Student: How does a binder grip a site that mixes greasy side chains, exposed backbone and charged lysines? The target is ribosomal RNA-processing protein 40 from Strongyloidea: MSKICLPGEELTTRIPKEEIKTVGYGIVRDPETDRLVARQAGVLRQQDEKCWISVHSKRYVVEKGDRVIGIVTGSMGDFFKLDIGTAENAVISFLSFEGATKRNRPELKIGDVVYAQVVDEFAHTDIELTCVDAVSRARGLGALTGGFLFKTSCNLARRLLSNQSQLLKLLGKDYRFEITVGLNGRIWLKSAVHKDVITIYNIIKWSEYVLECDIPRYVEDEIRKSKGFPVIDETVKEEAMETSA

The starting minibinder has 70 residues: NDEEFLKDFFTALFEELFEKSEETKDEEGKPHEEEFEYKDEDGRSITAKIYYYVEDGEFKWVVEIDDIKN

Computed backbone of the complex, before any changes:
Amino acid sequence: MSKICLPGEELTTRIPKEEIKTVGYGIVRDPETDRLVARQAGVLRQQDEKCWISVHSKRYVVEKGDRVIGIVTGSMGDFFKLDIGTAENAVISFLSFEGATKRNRPELKIGDVVYAQVVDEFAHTDIELTCVDAVSRARGLGALTGGFLFKTSCNLARRLLSNQSQLLKLLGKDYRFEITVGLNGRIWLKSAVHKDVITIYNIIKWSEYVLECDIPRYVEDEIRKSKGFPVIDETVKEEAMETSA
Amino acid sequence: NDEEFLKDFFTALFEELFEKSEETKDEEGKPHEEEFEYKDEDGRSITAKIYYYVEDGEFKWVVEIDDIKN
């Protein structure tokens, strides 16, 4: 039974006759006609009273210019070897760090975490990375110290980095933390408040199944739970939005 | 539910990190890599790799967290 959807496809006739209360990722409900339209290619999923589109990305496929998070696994000559979650080897020259010279090499250890960019050319089978731009400035690339590295889908990573994404901006209003998102589906997270790490990690991991229009409500509810306030039902929430708008 | 499992996991993990910081406070530059596994009674487990070392008297660390396994 095929469940594949294409962007712009009307889904109303394909969804079982059961009532759907929640519309998740990749589906938009037209408020005037109550029609459901796919906004994303993927697999139509349905469980209980929810529907969403699952986007299958089994592994990271490297592309030029991607910013990724890698873990140092060793060195070989003038290169550090990085694990970025690909079958191909990934390497970075010691000269590809801000301020590095032949006489002043960066000292990376196995297990160090590096935020790096895939260079535009692949002259050999290895993936080459850099921590500097064309004018030898880091621009936020480089080693990441102290913190938690966890995996997400590559699609969630792309979503989090989108200019249209609200999640990280909303979290930044209530929490003080550092975050780096790699397009290889890795996230590095650091906060001085350990409870906040747990809360932010959980919010991010479950946000993949929340439609972007629902993100403000989702974040508000999760923050209230973490602070000991009960989750407010939708009726109360709508009244609060009306009074505070 | 997964929220309480993750809370317990992170609590245990932060305690492990504190213990490692005390064990290594007199070291310098020696890299360490250890695996940390947390399981509950329902068969859910999560593993993490803890990388740590002391540089210029400062404890430096990164934890890589794997996905939850059932």

Tutor: It must cover nonpolar surface while giving buried polar groups partners to replace water. This one lays its first helix across the site and pairs its third strand with the target's backbone. All structures and outcomes here are computed, not measured. Each candidate mutates the parent, the best binder so far.

Student: Binder Y51, in the second strand, rests on target G111. Say what Y51L does to the interaction.

Tutor: It is predicted to loosen it, and no reliable pose emerges. Glycine leaves backbone exposed, which a flat ring may cover better than leucine.

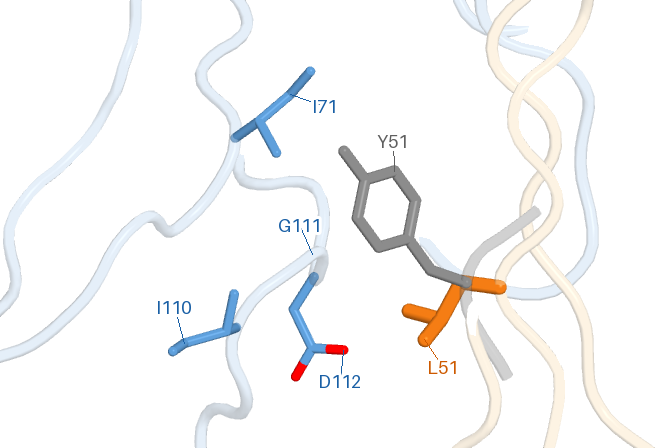
Y51L near target G111 and D112, with the old side chain gray, the new one orange and target residues blue. The close-ups each come from a single predicted structure, whose polar contacts are dashed; the discussion ignores those that don't recur across predictions.

Student: E3, in the first helix, and loop residue D67 form salt bridges with target K225 and K205, respectively. Weaker or stronger: the binder with E3Q+D67Q?

Tutor: Much weaker, by prediction, with its placement uncertain. Neutral glutamines cannot keep those charge pairs, though neither mutation's share is isolated.

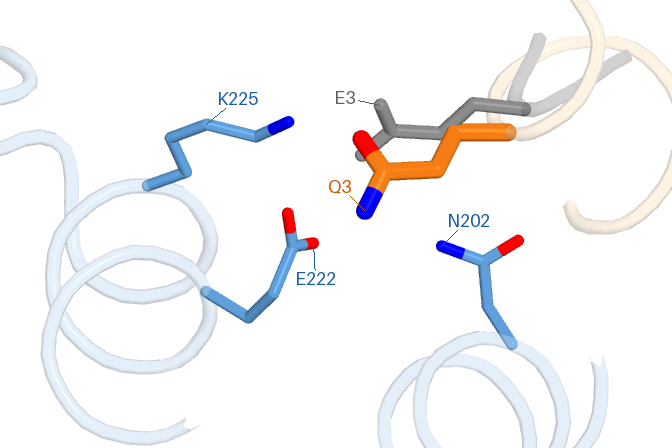
E3Q overlaid on the parent's pose, near target N202, E222 and K225.

Student: Helix residue F14 touches target F148, H194 and V197, while strand residue W61 covers target G146 through F148. Would F14I+W61H hurt how this binder sticks?

Tutor: Yes, it's predicted to hurt badly. There is no dependable pose, but shrinking both aromatics plausibly uncovers target F148.

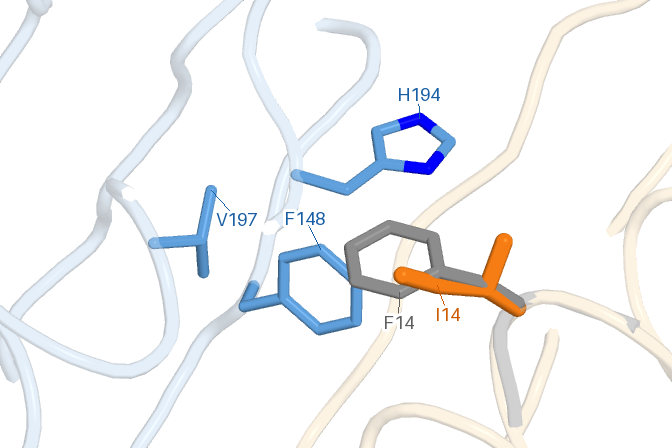
F14I overlaid on the parent's pose, near target F148, H194 and V197.

Student: Does F14Q alone, at that same patch, strengthen the binder's hold?

Tutor: No, modelled binding gets weaker. The new contacts are unresolved; a polar amide probably replaces a ring poorly against target F148 and V197.

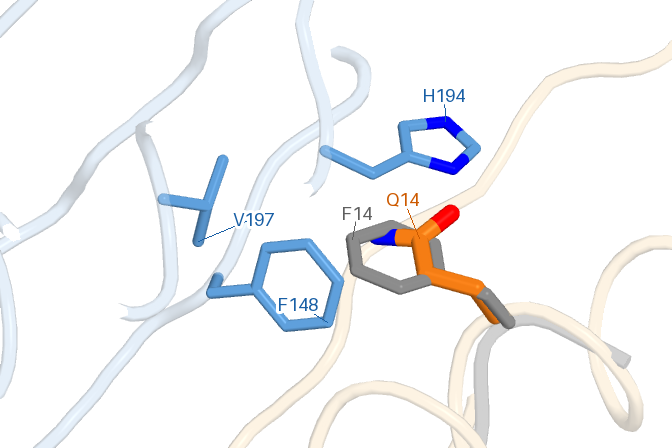
F14Q overlaid on the parent's pose, beside target F148, H194 and V197.

Student: Helix residue F10 sits among target F148, I198 and Y201. Strand residue V63 touches F148 and bonds to the target's backbone. Would F10Y+V63A tighten or loosen the grip?

Tutor: Loosen it greatly, the prediction says, leaving no trustworthy arrangement. Tyrosine may bury an unpartnered hydroxyl, alanine may leave a cavity, or both.

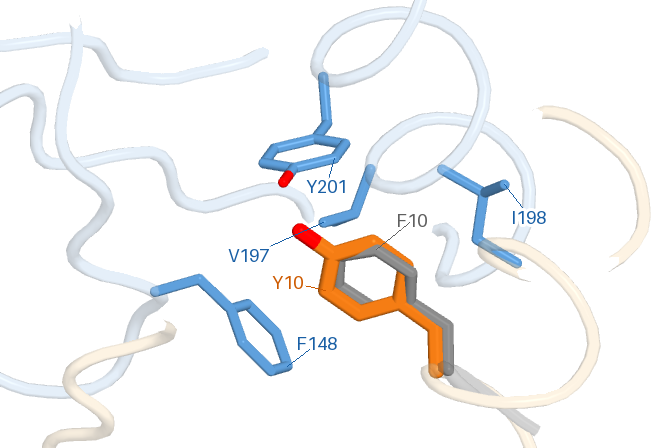
F10Y overlaid on the parent's pose, among target F148, I198 and Y201.

Student: Helix residue K7 grazes target I198, and loop residue G29 grazes target K109. Tell me whether K7Y+G29S gains or loses affinity.

Tutor: It gains predicted affinity and becomes the parent. Y7 lies against target I198, S29 makes no lasting contact, and binder E55 gains a salt bridge to target K109. A ring plausibly suits isoleucine better than lysine does, but an indirect contribution from S29 remains possible.

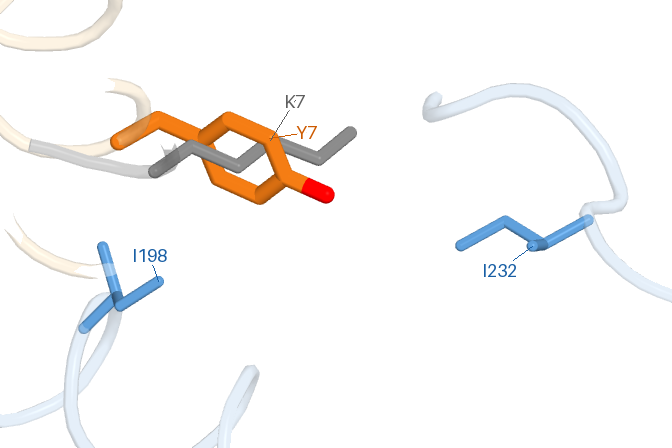
K7Y beside target I198 and I232.

Student: E3 pairs with target K225 but lies near the like-charged E222. Strand residue E64 touches target L149. Say what E3N+E64I does to the interaction.

Tutor: It loosens the computed interaction. N3 hydrogen-bonds to target N202 and touches F229, while I64 meets target I71 and L149. Losing the salt bridge may outweigh those additions, though either mutation could be responsible.

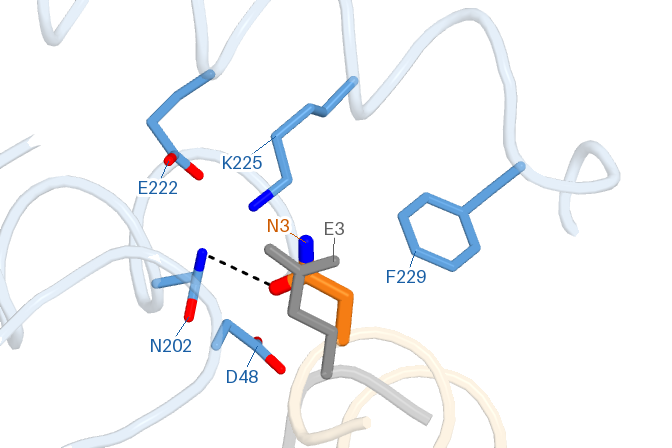
E3N near target N202, E222, K225 and F229.

Student: F10 still nestles among target F148, I198 and Y201. Weaker or stronger with F10M?

Tutor: Far weaker in the prediction, without a settled pose. Methionine is also nonpolar, so the ring's shape and rigidity probably matter.

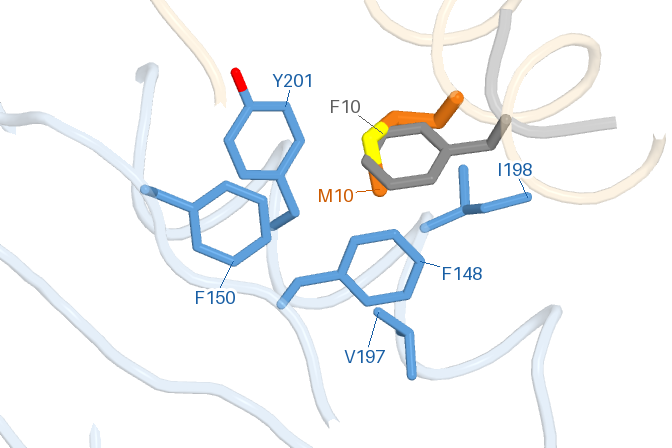
F10M among target F148, F150, I198 and Y201.

Student: Alongside F10, the parent's F14 touches target F148 and H194. Would F10L+F14N hurt how it sticks?

Tutor: Yes, a large loss is expected. The binder cannot be placed reliably, perhaps because two rings leave the same helix face together.

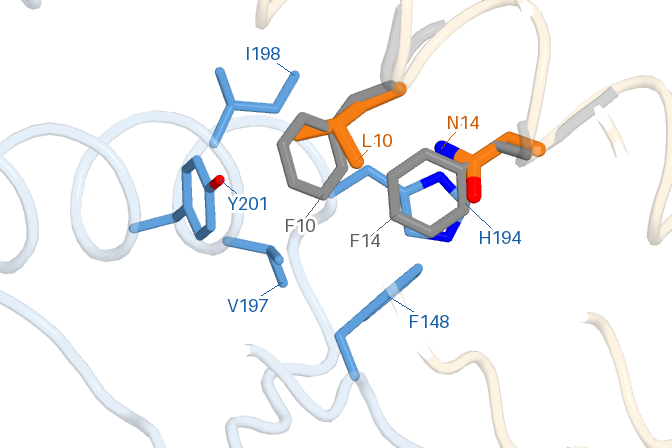
F10L+F14N overlaid on the parent's pose, near target F148, H194, I198 and Y201.

Student: Strand residue V62 touches target V113 and G146. Does F10L+V62S, which also changes the ring against target Y201, strengthen the hold?

Tutor: No, predicted binding gets weaker. L10 reaches target F148, H194 and I198 but loses Y201. S62 only brushes the target, and binder V63 loses its backbone bond to target G147. Both smaller side chains may fit loosely, despite some contacts gained elsewhere.

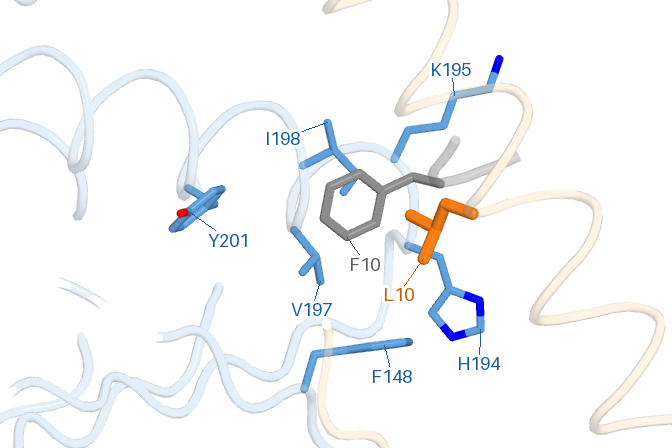
F10L near target F148, H194, I198 and Y201.

Student: Y7 and F10 both lean on target I198. Would Y7E+F10L tighten or loosen the grip?

Tutor: It should loosen it sharply, according to the prediction. With no clear pose, I can only infer that a charge and a smaller side chain cover this greasy patch poorly.

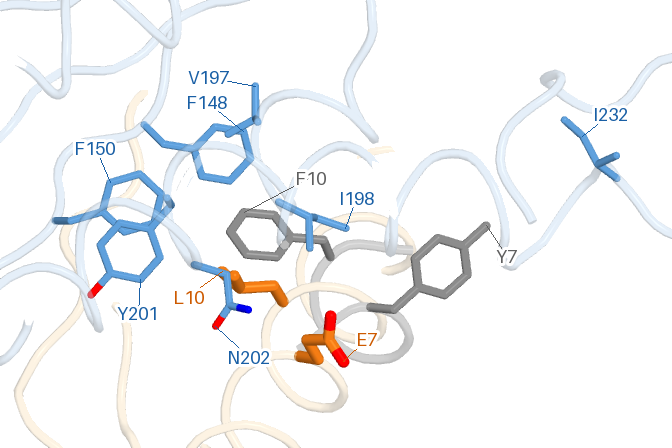
Y7E+F10L near target F148, I198, Y201 and I232.

Student: Back to V62, against target V113 and G146. Tell me whether V62N gains or loses affinity.

Tutor: It gains a great deal of predicted affinity and becomes the parent. N62 touches target V113 and T145, and hydrogen-bonds to W188 and the backbone of L144, G146 and G147. Its amide both donates and accepts, apparently satisfying polar groups that valine cannot bond with and serine may not reach.

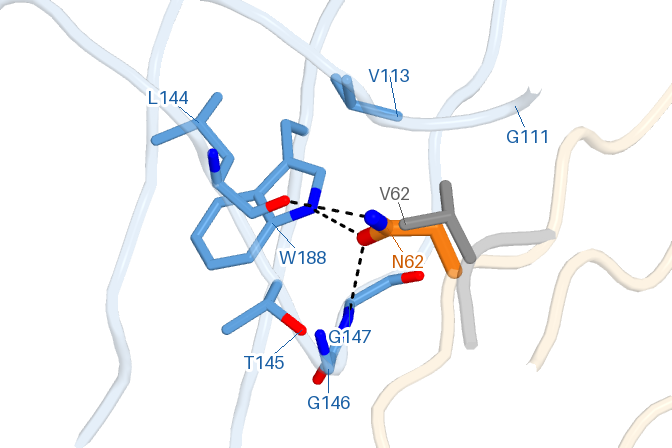
V62N among target V113, L144 through G147, and W188.

Student: Helix residue D2 just skims target W206. Say what D2M does to the interaction.

Tutor: Nothing notable; the modelled interaction holds, and the parent stays. M2 merely skims target Q47, suggesting a peripheral position.

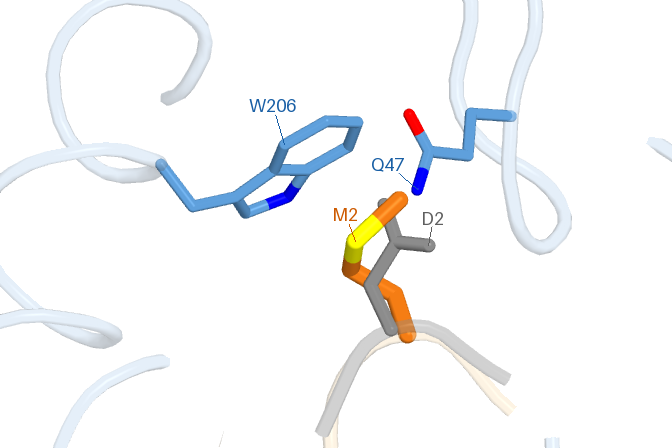
D2M with target Q47 and W206.

Student: E4, in the same helix, has no persistent target contact. Weaker or stronger with E4D?

Tutor: Neither, by prediction, so E4 stays. D4 keeps the charge and likewise finds no steady partner.

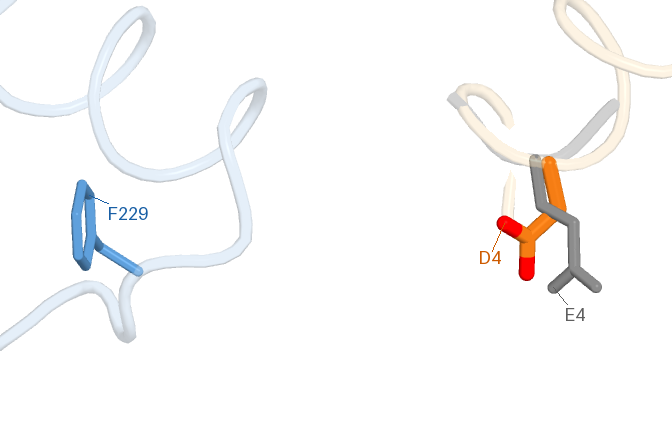
E4D with target F229.

Student: Y51 covers target G111, and W61 covers target G146 through F148. Would Y51T+W61H hurt how the binder sticks?

Tutor: Yes, it's predicted to hurt severely, with no convincing pose. Broad rings probably suit these glycine surfaces, though the pairing hides each mutation's cost.

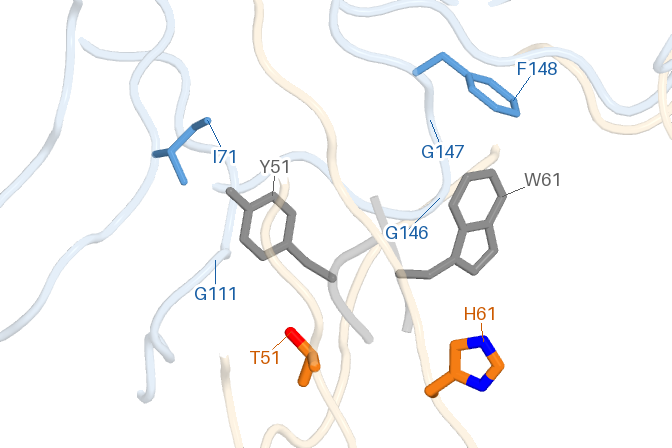
Y51T+W61H overlaid on the parent's pose, near target G111 and G146 through F148.

Student: E3 now hydrogen-bonds to target N202 and still pairs with K225, near E222. Helix residue F18 has no stable target contact. Does E3Y+F18E strengthen the hold?

Tutor: Yes, it strengthens computed binding, and both mutations are kept. Y3 lies against target I198, T199, N202, S226 and F229, hydrogen-bonding to T199, and binder Y7 gains target I232. Broader packing and less repulsion may repay the lost salt bridge. E18 stays off the interface, but its contribution cannot be separated.

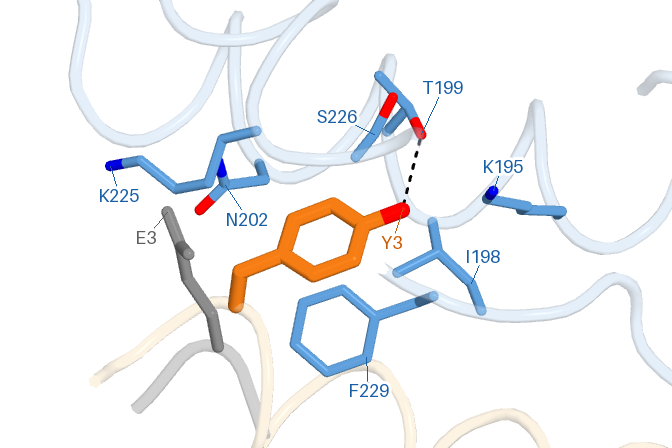
E3Y among target I198, T199, N202, S226 and F229.

Student: Which design comes out best overall?

Tutor: That candidate, carrying E3Y+K7Y+F18E+G29S+V62N. It has a confidently modelled interface and is predicted to bind far better than the start: NDYEFLYDFFTALFEELEEKSEETKDEESKPHEEEFEYKDEDGRSITAKIYYYVEDGEFKWNVEIDDIKN

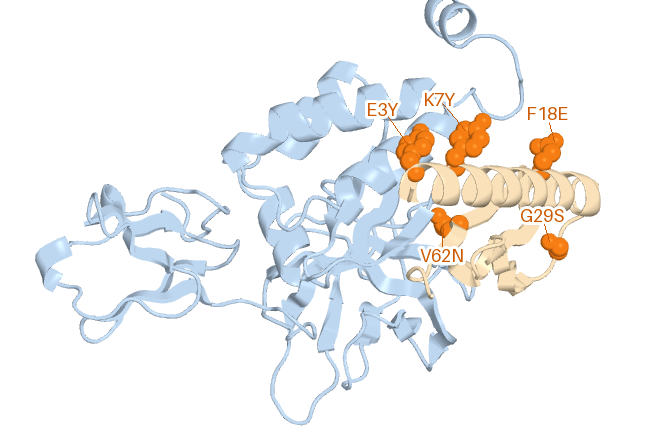
The final complex, with the target pale blue, the binder pale orange and side chains that differ from the start as orange spheres.

Student: So what does this target want from a binder?

Tutor: The predictions favor phenylalanines at binder positions 10 and 14, covering the nonpolar patch around target F148, and tyrosines at 3 and 7, extending the cover over target I198 and F229. Each of those tyrosines arrives with a companion mutation, so its credit is less certain.

On the binder's strands, they favor backbone pairing through W61, V63 and I65, broad rings at 51 and 61 over target glycines, and especially asparagine at 62 to bond with the target's loop and W188. Binder E55 and D67 supply negative charges for target K109 and K205.

They argue against shrinking the interface aromatics or putting polar groups on the greasy patch, and against giving up salt bridges without substantial packing in return.